Researcher: The target is a short-chain dehydrogenase/reductase (SDR) from Alphaproteobacteria.

Target sequence: MPREQKRVLITGAGSGIGRALAIEAANLGMSVAICGRRKSALEATGDLIDARRRPLVISADITIAADRRRIADHIRDKWGALDVLVNNAGVIAGGPLEHVHDDALDRIFQTNVIGPIALTRDLMPLLAVARPSRIVNIGSVFGDIPYPGFSVYSASKFAMRGFSIALRRECERNGISVTYAAPRATKTDAADAFADLIVRSRMQLESPDRVAERIWRAVINGDDSVYPSGPERIYILIQRTFPRLIDWALRRQALSSAG

Starting nanobody: QVQLVESGGGMVQPGGSLRLSCAASGFTSSFYIMSWVRRAPGKGPEWVSDIAGVFGTTWYADSVKGRFTISRDNAKNTLYLQMNSLKPEDTALYYCARVRVTASGKYVHWGQGTQVTVSS

Predicted starting complex, target first:
């Protein structure tokens, strides 16, 4: 029989995919804790969930060491263990490289890479108590297919993919598994940041609810990775084996938008 | 074509037992919150019990706790409500419901209901 409860912490849960993941986790019967920088956004997520299943709300910035300690202390005090960690917090940034100022560069890497890695390290003792347990790292298709105008963002998502693969191998025999999810742009506020790219590339947006459902089904099935069901799977294979075909396709895309 | 078909209602004396069934079709019930809700004569709907998702966590209204048990048979895609120690105030039309909460709203699909009558 499955465990009666699974205890999950979801970062970046105040909006978008993180919010949808928290709601779906509650639908699945999990005990949910959510964290993010804005308490009001987290409470709005909690308000969408029935009072009987209302998540624990932890207002915290994962880039701050004291806040990461406070997260770990809260989970330890409340549950004593953690079955699933979902690293979803992140910032999306675009634009020409020459316009990326040092504070933005630092913020992107602190939020998308360093914070999640440090939080995972700090929560490892709690994950170990709950074995078998799982870490779910929310990346992006841009962690597989770099795109012009998103070089720094792509770099941060490639880092998280590499971290996920290496950590999975490191923890394989210790009862801690790792799932890497690479969603495409969604119909949230993040999609507004990608608006020009969406028009030029004819990118299809995905509902955060559908992304969350796919990720949780993969987690329940024990999958190592979750990719969109569209042509991105083929493009990822091409990028890994014949990257010059992607270069050619992007040049065509740029030429057709020059009219 | 989501369908929920309740059965197992009837008349029973106080202290008796009944088991309600809800046959689900058109979806996999273990990925949703499944609920029993009842409506007594002259009253609005009253939530009775939930069973959630793959992990099967259950909740009960205080009025039925200890007497009713919700369960699910995933192979048959069927939800059950075992009702023991029935009281006249349990008399109601009992509905099975599929509940899905999303960021854009709460979506509920109802069955037609099955009547339970507890008479002394």
């Amino acid at each position: 029989m499955p465990r009666e409860q699974k205890r999950v912490l979801i970062t970046g849960a105040g909006s978008g995919i993180g919010r949808a993941l928290a709601i779906e986790a509650a639908n699945l019967g999990m005990s949910v804790a959510i964290c993010g920088r804005r308490k009001s956004a987290l409470e709005a997520t909690g308000d969408l969930i029935d009072a009987r299943r209302r998540p624990l709300v932890i207002s915290a910035d994962i880039t701050i060491a004291a806040d990461r300690r406070r997260i770990a202390d809260h989970i330890r005090d409340k549950w004593g263990a953690l079955d699933v960690l979902v690293n979803n917090a992140g910032v999306i940034a675009g634009g020409p490289l020459e316009h990326v100022h040092d504070d933005a560069l630092d913020r992107i890497f602190q939020t998308n890479v360093i914070g999640p890695i440090a939080l995972t390290r700090d929560l490892m003792p709690l994950l170990a108590v709950a074995r078998p347990s799982r870490i779910v790292n929310i990346g992006s298709v841009f962690g597989d297919i770099p795109y012009p105008g998103f070089s720094v963002y792509s770099a941060s998502k490639f880092a998280m993919r590499g971290f996920s693969i290496a950590l999975r191998r490191e923890c394989e025999r210790n009862g801690i598994s790792v799932t890497y999810a690479a969603p495409r742009a969604t119909k949230t506020d993040a999609a507004d940041a990608f608006a020009d790219l969406i028009v030029r590339s004819r990118m299809q947006l995905e509902s955060p609810d559908r992304v969350a459902e796919r990720i949780w089904r993969a987690v329940i099935n024990g999958d190592d990775s979750v990719y969109p069901s569209g042509p991105e799977r083929i493009y990822i294979l091409i990028q890994r084996t014949f990257p010059r075909l992607i270069d050619w396709a992007l040049r065509r895309q740029a030429l057709s938008s020059a009219g | 074509q989501v369908q929920l078909v309740e059965s197992g209602g009837g008349m029973v004396q106080p202290g008796g037992s009944l088991r309600l069934s809800c046959a689900a079709s058109g979806f996999t019930s273990s990925f949703y919150i499944m609920s029993w809700v009842r409506r007594a004569p002259g009253k609005g709907p009253e939530w009775v019990s939930d069973i959630a998702g793959v992990f099967g966590t259950t909740w009960y209204a205080d009025s039925v706790k200890g007497r009713f048990t919700i369960s699910r048979d995933n192979a048959k895609n069927t939800l059950y409500l075992q009702m023991n120690s029935l009281k006249p105030e349990d008399t109601a039309l009992y509905y099975c419901a599929r509940v899905r909460v999303t960021a854009s709203g709460k979506y509920v699909h109802w069955g037609q209901g099955t009547q339970v009558t507890v008479s002394s």

Modeller: All structures and outcomes here come from computed predictions, with no measured affinities behind them.

Researcher: What does F55L do in the binder's CDR2?

Modeller: It is predicted to destabilize the complex greatly. F55 rests against target K6, L28 and M30 and shares a backbone hydrogen bond with L28. The leucine variant has no reliable pose, so I can only infer that the broad aromatic ring helps seat the loop.

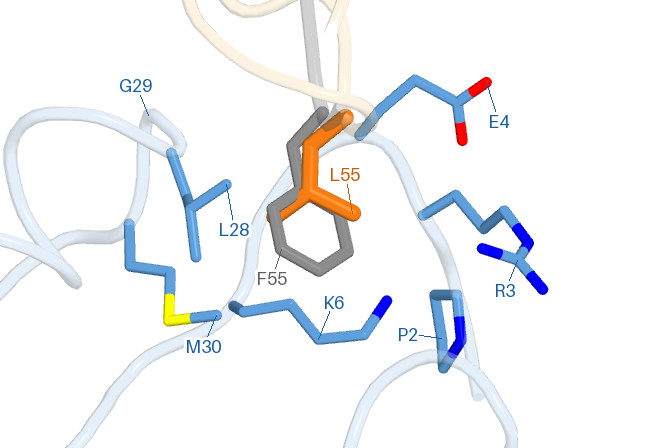
F55L near target K6, L28 and M30, with the old side chain gray, the new one orange and target residues blue. Only one of the repeated predictions is pictured each time, with dashes for its possible hydrogen bonds; the text follows the consensus of the predictions, so the two can differ.

Researcher: And I33T, in CDR1?

Modeller: It ranks about level, so the baseline keeps I33. Isoleucine leans on target N27, whereas threonine hydrogen-bonds to that residue's backbone and to target R53. The polar contacts may compensate for the lost packing.

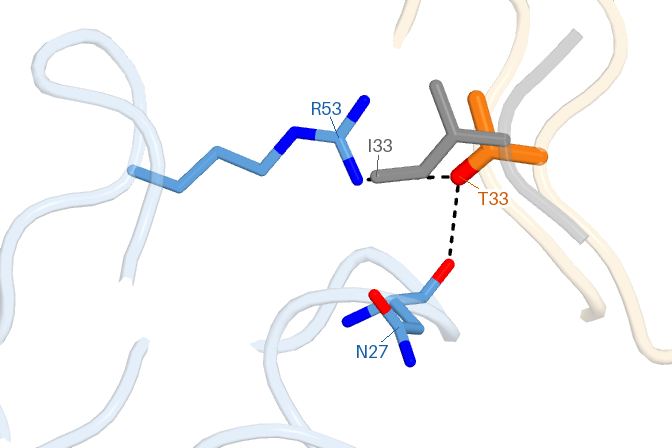
I33T beside target N27 and R53.

Researcher: How does T102D fare in CDR3?

Modeller: Computed binding goes down sharply. T102 sits against target D209, and the aspartate variant cannot be placed with confidence. Repulsion between neighboring carboxylates is a plausible cause.

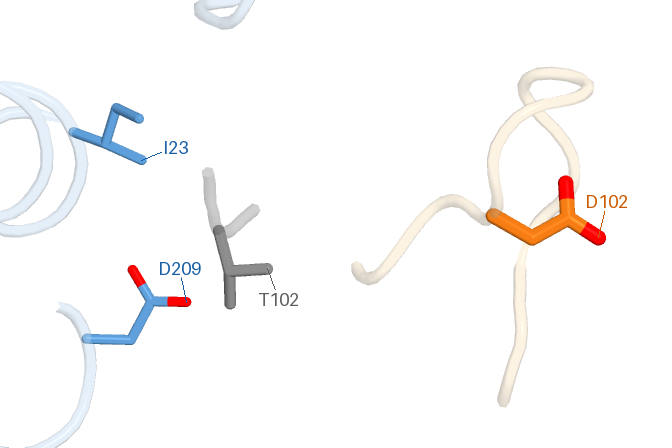
T102D laid onto the earlier design's pose, near target I23 and D209.

Researcher: What about V101Y, next door?

Modeller: This substitution is expected to enhance affinity greatly, and it enters the baseline. Valine contacts target I23; tyrosine instead reaches target I49 and D50, keeping the backbone hydrogen bond to target N27. The larger ring probably covers surface that valine cannot reach. Binder A52 and T57 also pick up contacts with target R53, while binder W59 loses its own.

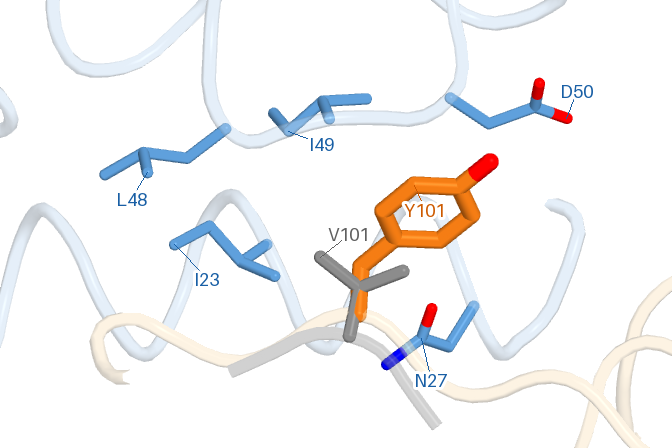
V101Y among target I23, N27, I49 and D50.

Researcher: Back in CDR2, what comes of V54I?

Modeller: Computed binding is essentially unchanged, and V54 stays. Both residues touch target I220 and form a backbone hydrogen bond with target L28, so the extra carbon seems to add little.

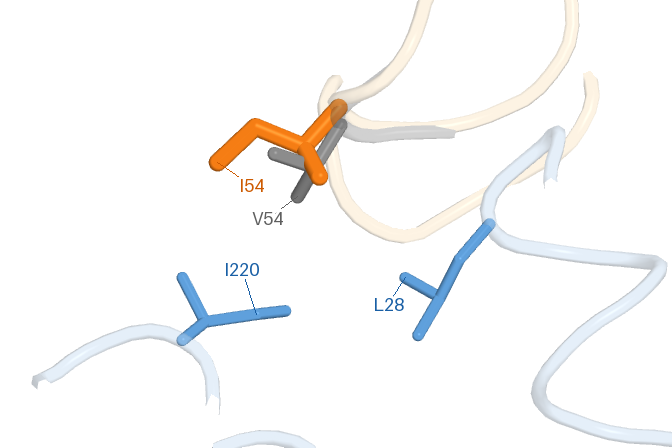
V54I beside target L28 and I220.

Researcher: What happens with F55Q?

Modeller: The variant ranks far lower. In the baseline, F55 lies across target K6, L28, G29 and M30, but glutamine only grazes target R3 and E4. The backbone hydrogen bonds from binder positions 53 to 55 to target N27 and L28 also disappear, suggesting that the ring holds its neighbors in place.

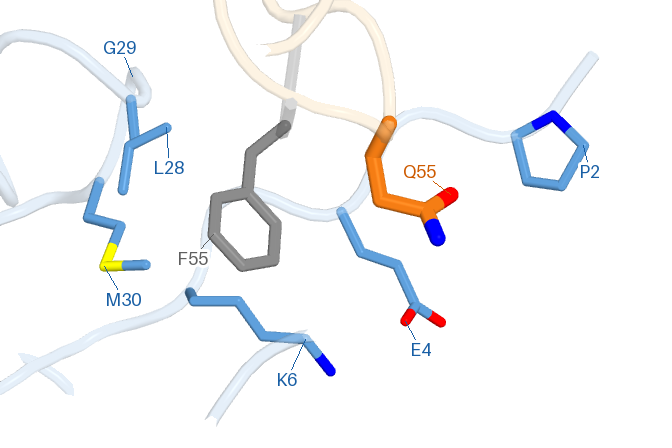
F55Q near target E4, K6, L28 and M30.

Researcher: And I33D?

Modeller: It is expected to hurt badly. I33 packs against target N27, while aspartate yields no dependable pose. Since neutral threonine is tolerated, the charge may be responsible, perhaps because it is costly to bury or lies near target D50.

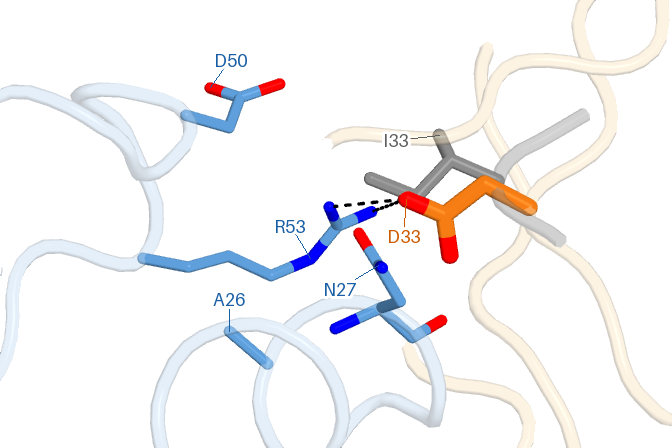
I33D among target A26, N27, D50 and R53.

Researcher: What does F31R do, also in CDR1?

Modeller: It is expected to reduce affinity. F31 lies against target R217, a common pairing of aromatic ring and arginine. The substitution puts a positive charge close to that positive side chain, probably exchanging useful packing for repulsion.

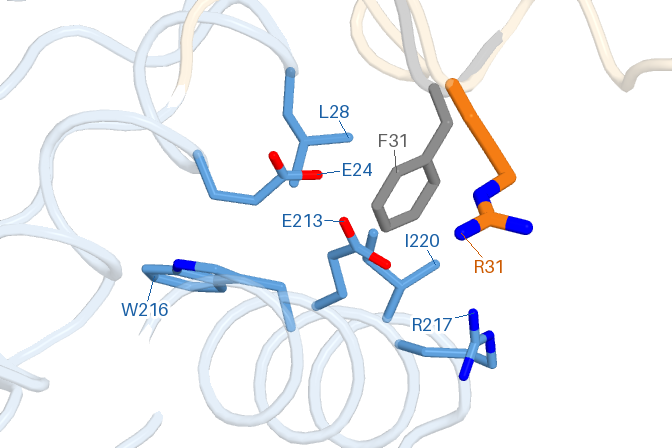
F31R near target E213, W216, R217 and I220.

Researcher: How about V54A?

Modeller: It is expected neither to help nor to hurt, so the baseline stands. Alanine gives up valine's contact with target I220 but retains the backbone hydrogen bond to target L28. Together with V54I, this suggests that the backbone matters more here than side-chain size.

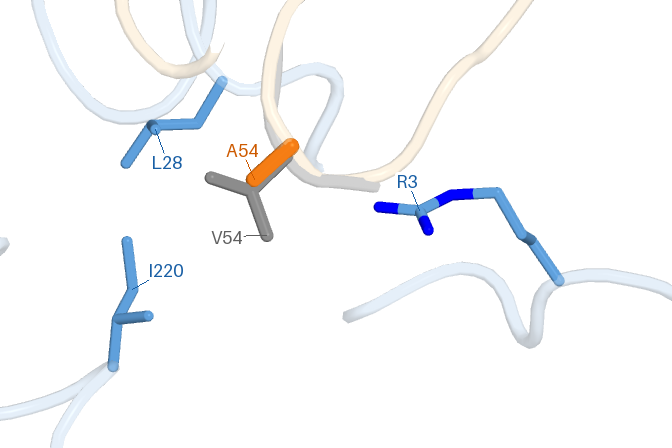
V54A with target R3, L28 and I220.

Researcher: Where does F55M rank?

Modeller: Far lower than the baseline. Methionine merely brushes target R3 and E4, leaving the ring's patch around target L28 and M30, and binder positions 54 and 55 lose their backbone bonds to L28. Given the leucine result too, hydrophobicity alone appears insufficient; the ring's flat, rigid shape probably matters.

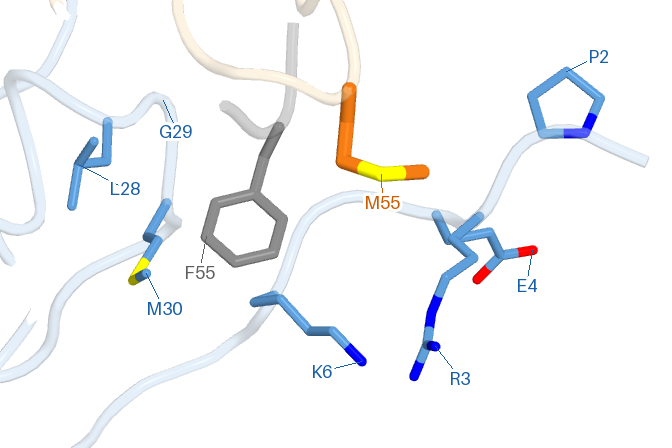
F55M near target R3, E4, K6, L28 and M30.

Researcher: What follows from G53P, in the same loop?

Modeller: Computed binding goes down. G53 makes a backbone hydrogen bond with target N27. Proline presses against target N27 and L28, but that bond is lost, as is the one from binder V54 to target L28. Proline has no amide hydrogen and restricts the backbone, either of which could disrupt this pairing.

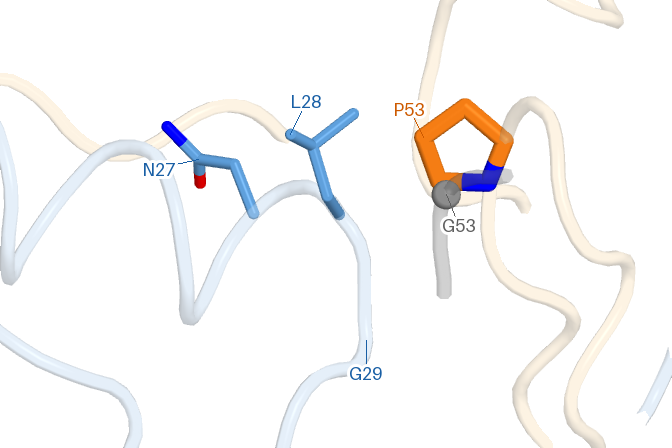
G53P beside target N27, L28 and G29.

Researcher: And I33Y?

Modeller: It is predicted to destabilize the complex severely. Tyrosine keeps the contact with target N27, reaches target D50 and hydrogen-bonds to the backbone of target A26. However, the binder's own D50 loses its salt bridge to target R53, and binder W47 comes away from target R52. The bulky ring may disturb more than its new contacts repay.

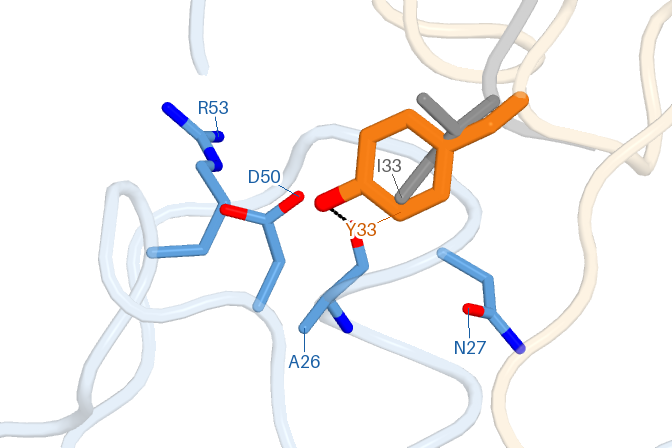
I33Y among target A26, N27, D50 and R53.

Researcher: What does G56Y do in CDR2?

Modeller: The ranking hardly moves, and G56 remains. Glycine only skims target L28, while tyrosine settles against target R3. Binder G53 and V54 lose their backbone bonds to target N27 and L28, so gains and losses may cancel.

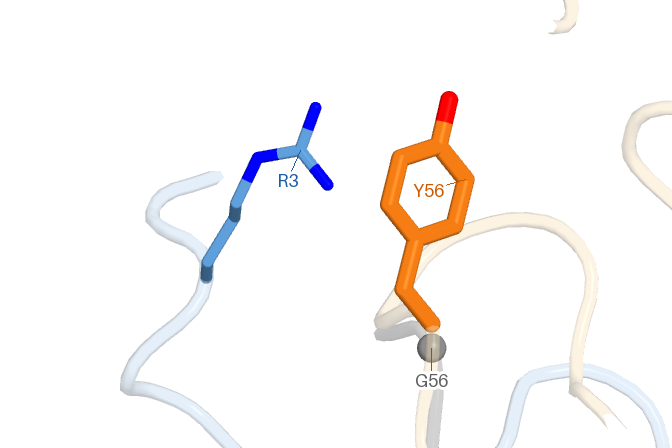
G56Y beside target R3.

Researcher: What about A52P, earlier in that loop?

Modeller: It is predicted to stabilize the complex, and it joins V101Y in the baseline. Alanine touches target R53; proline keeps that contact, adds target G29 and forms a backbone hydrogen bond to target R3. The backbones of binder V54 and F55 also bond to R3, although binder T57 loses its contacts with target G29 and R53. Proline may favor a loop shape that presents carbonyls to the arginine.

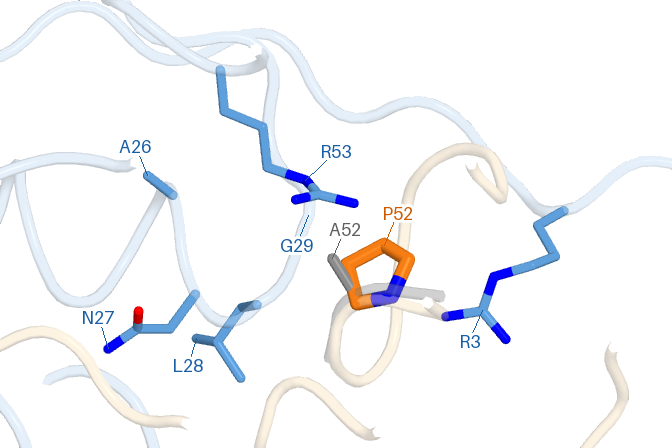
A52P among target R3, G29 and R53.

Researcher: And G56R on that baseline?

Modeller: A large drop in affinity is expected. G56 now uses its backbone to hydrogen-bond with target R3 and E4. Arginine gains a salt bridge to E4, but those backbone bonds vanish, and binder I51 and P52 lose their hold on R3. Since tyrosine is tolerated before A52P, the cause could be the altered loop or a positive charge near R3; these variants do not separate the two.

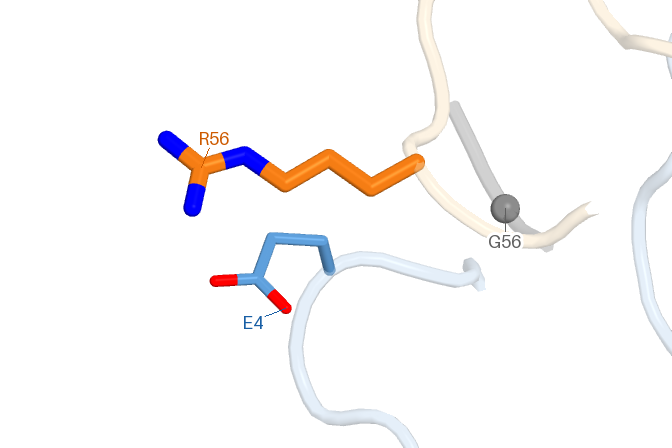
G56R beside target E4, with the old binder laid onto the new pose.

Researcher: Which design ranks highest overall?

Modeller: The one carrying V101Y and A52P, which ranks far above the start and has a confidently predicted interface.

Final sequence: QVQLVESGGGMVQPGGSLRLSCAASGFTSSFYIMSWVRRAPGKGPEWVSDIPGVFGTTWYADSVKGRFTISRDNAKNTLYLQMNSLKPEDTALYYCARVRYTASGKYVHWGQGTQVTVSS

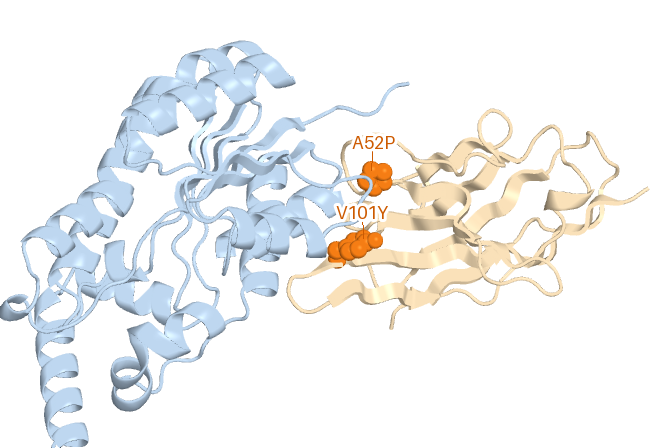
The whole final complex, with the target pale blue, the binder pale orange and side chains that differ from the start as orange spheres.

Researcher: What does this target want from a binder?

Modeller: The predictions favor aromatic binder residues at separate patches: F55 on target K6, L28, G29 and M30, Y101 on target I49 and D50, and F31 against target R217. They also favor a CDR2 backbone that hydrogen-bonds to target R3, E4, N27 and L28, with proline at 52 and glycine kept at 53 and 56. Binder position 54 accepts alanine, valine or isoleucine, while 33 suits a compact, uncharged residue such as isoleucine or threonine. Modelled salt bridges join binder D50 to target R52 and R53, and binder R100 to target E24 and E213, though neither binder residue is varied.

In the binder, the predictions argue against losing the ring at 55, proline at 53, aspartate or tyrosine at 33, aspartate at 102, and arginine at 31 or 56. New contacts are not expected to help automatically, because they can come at the cost of established ones nearby.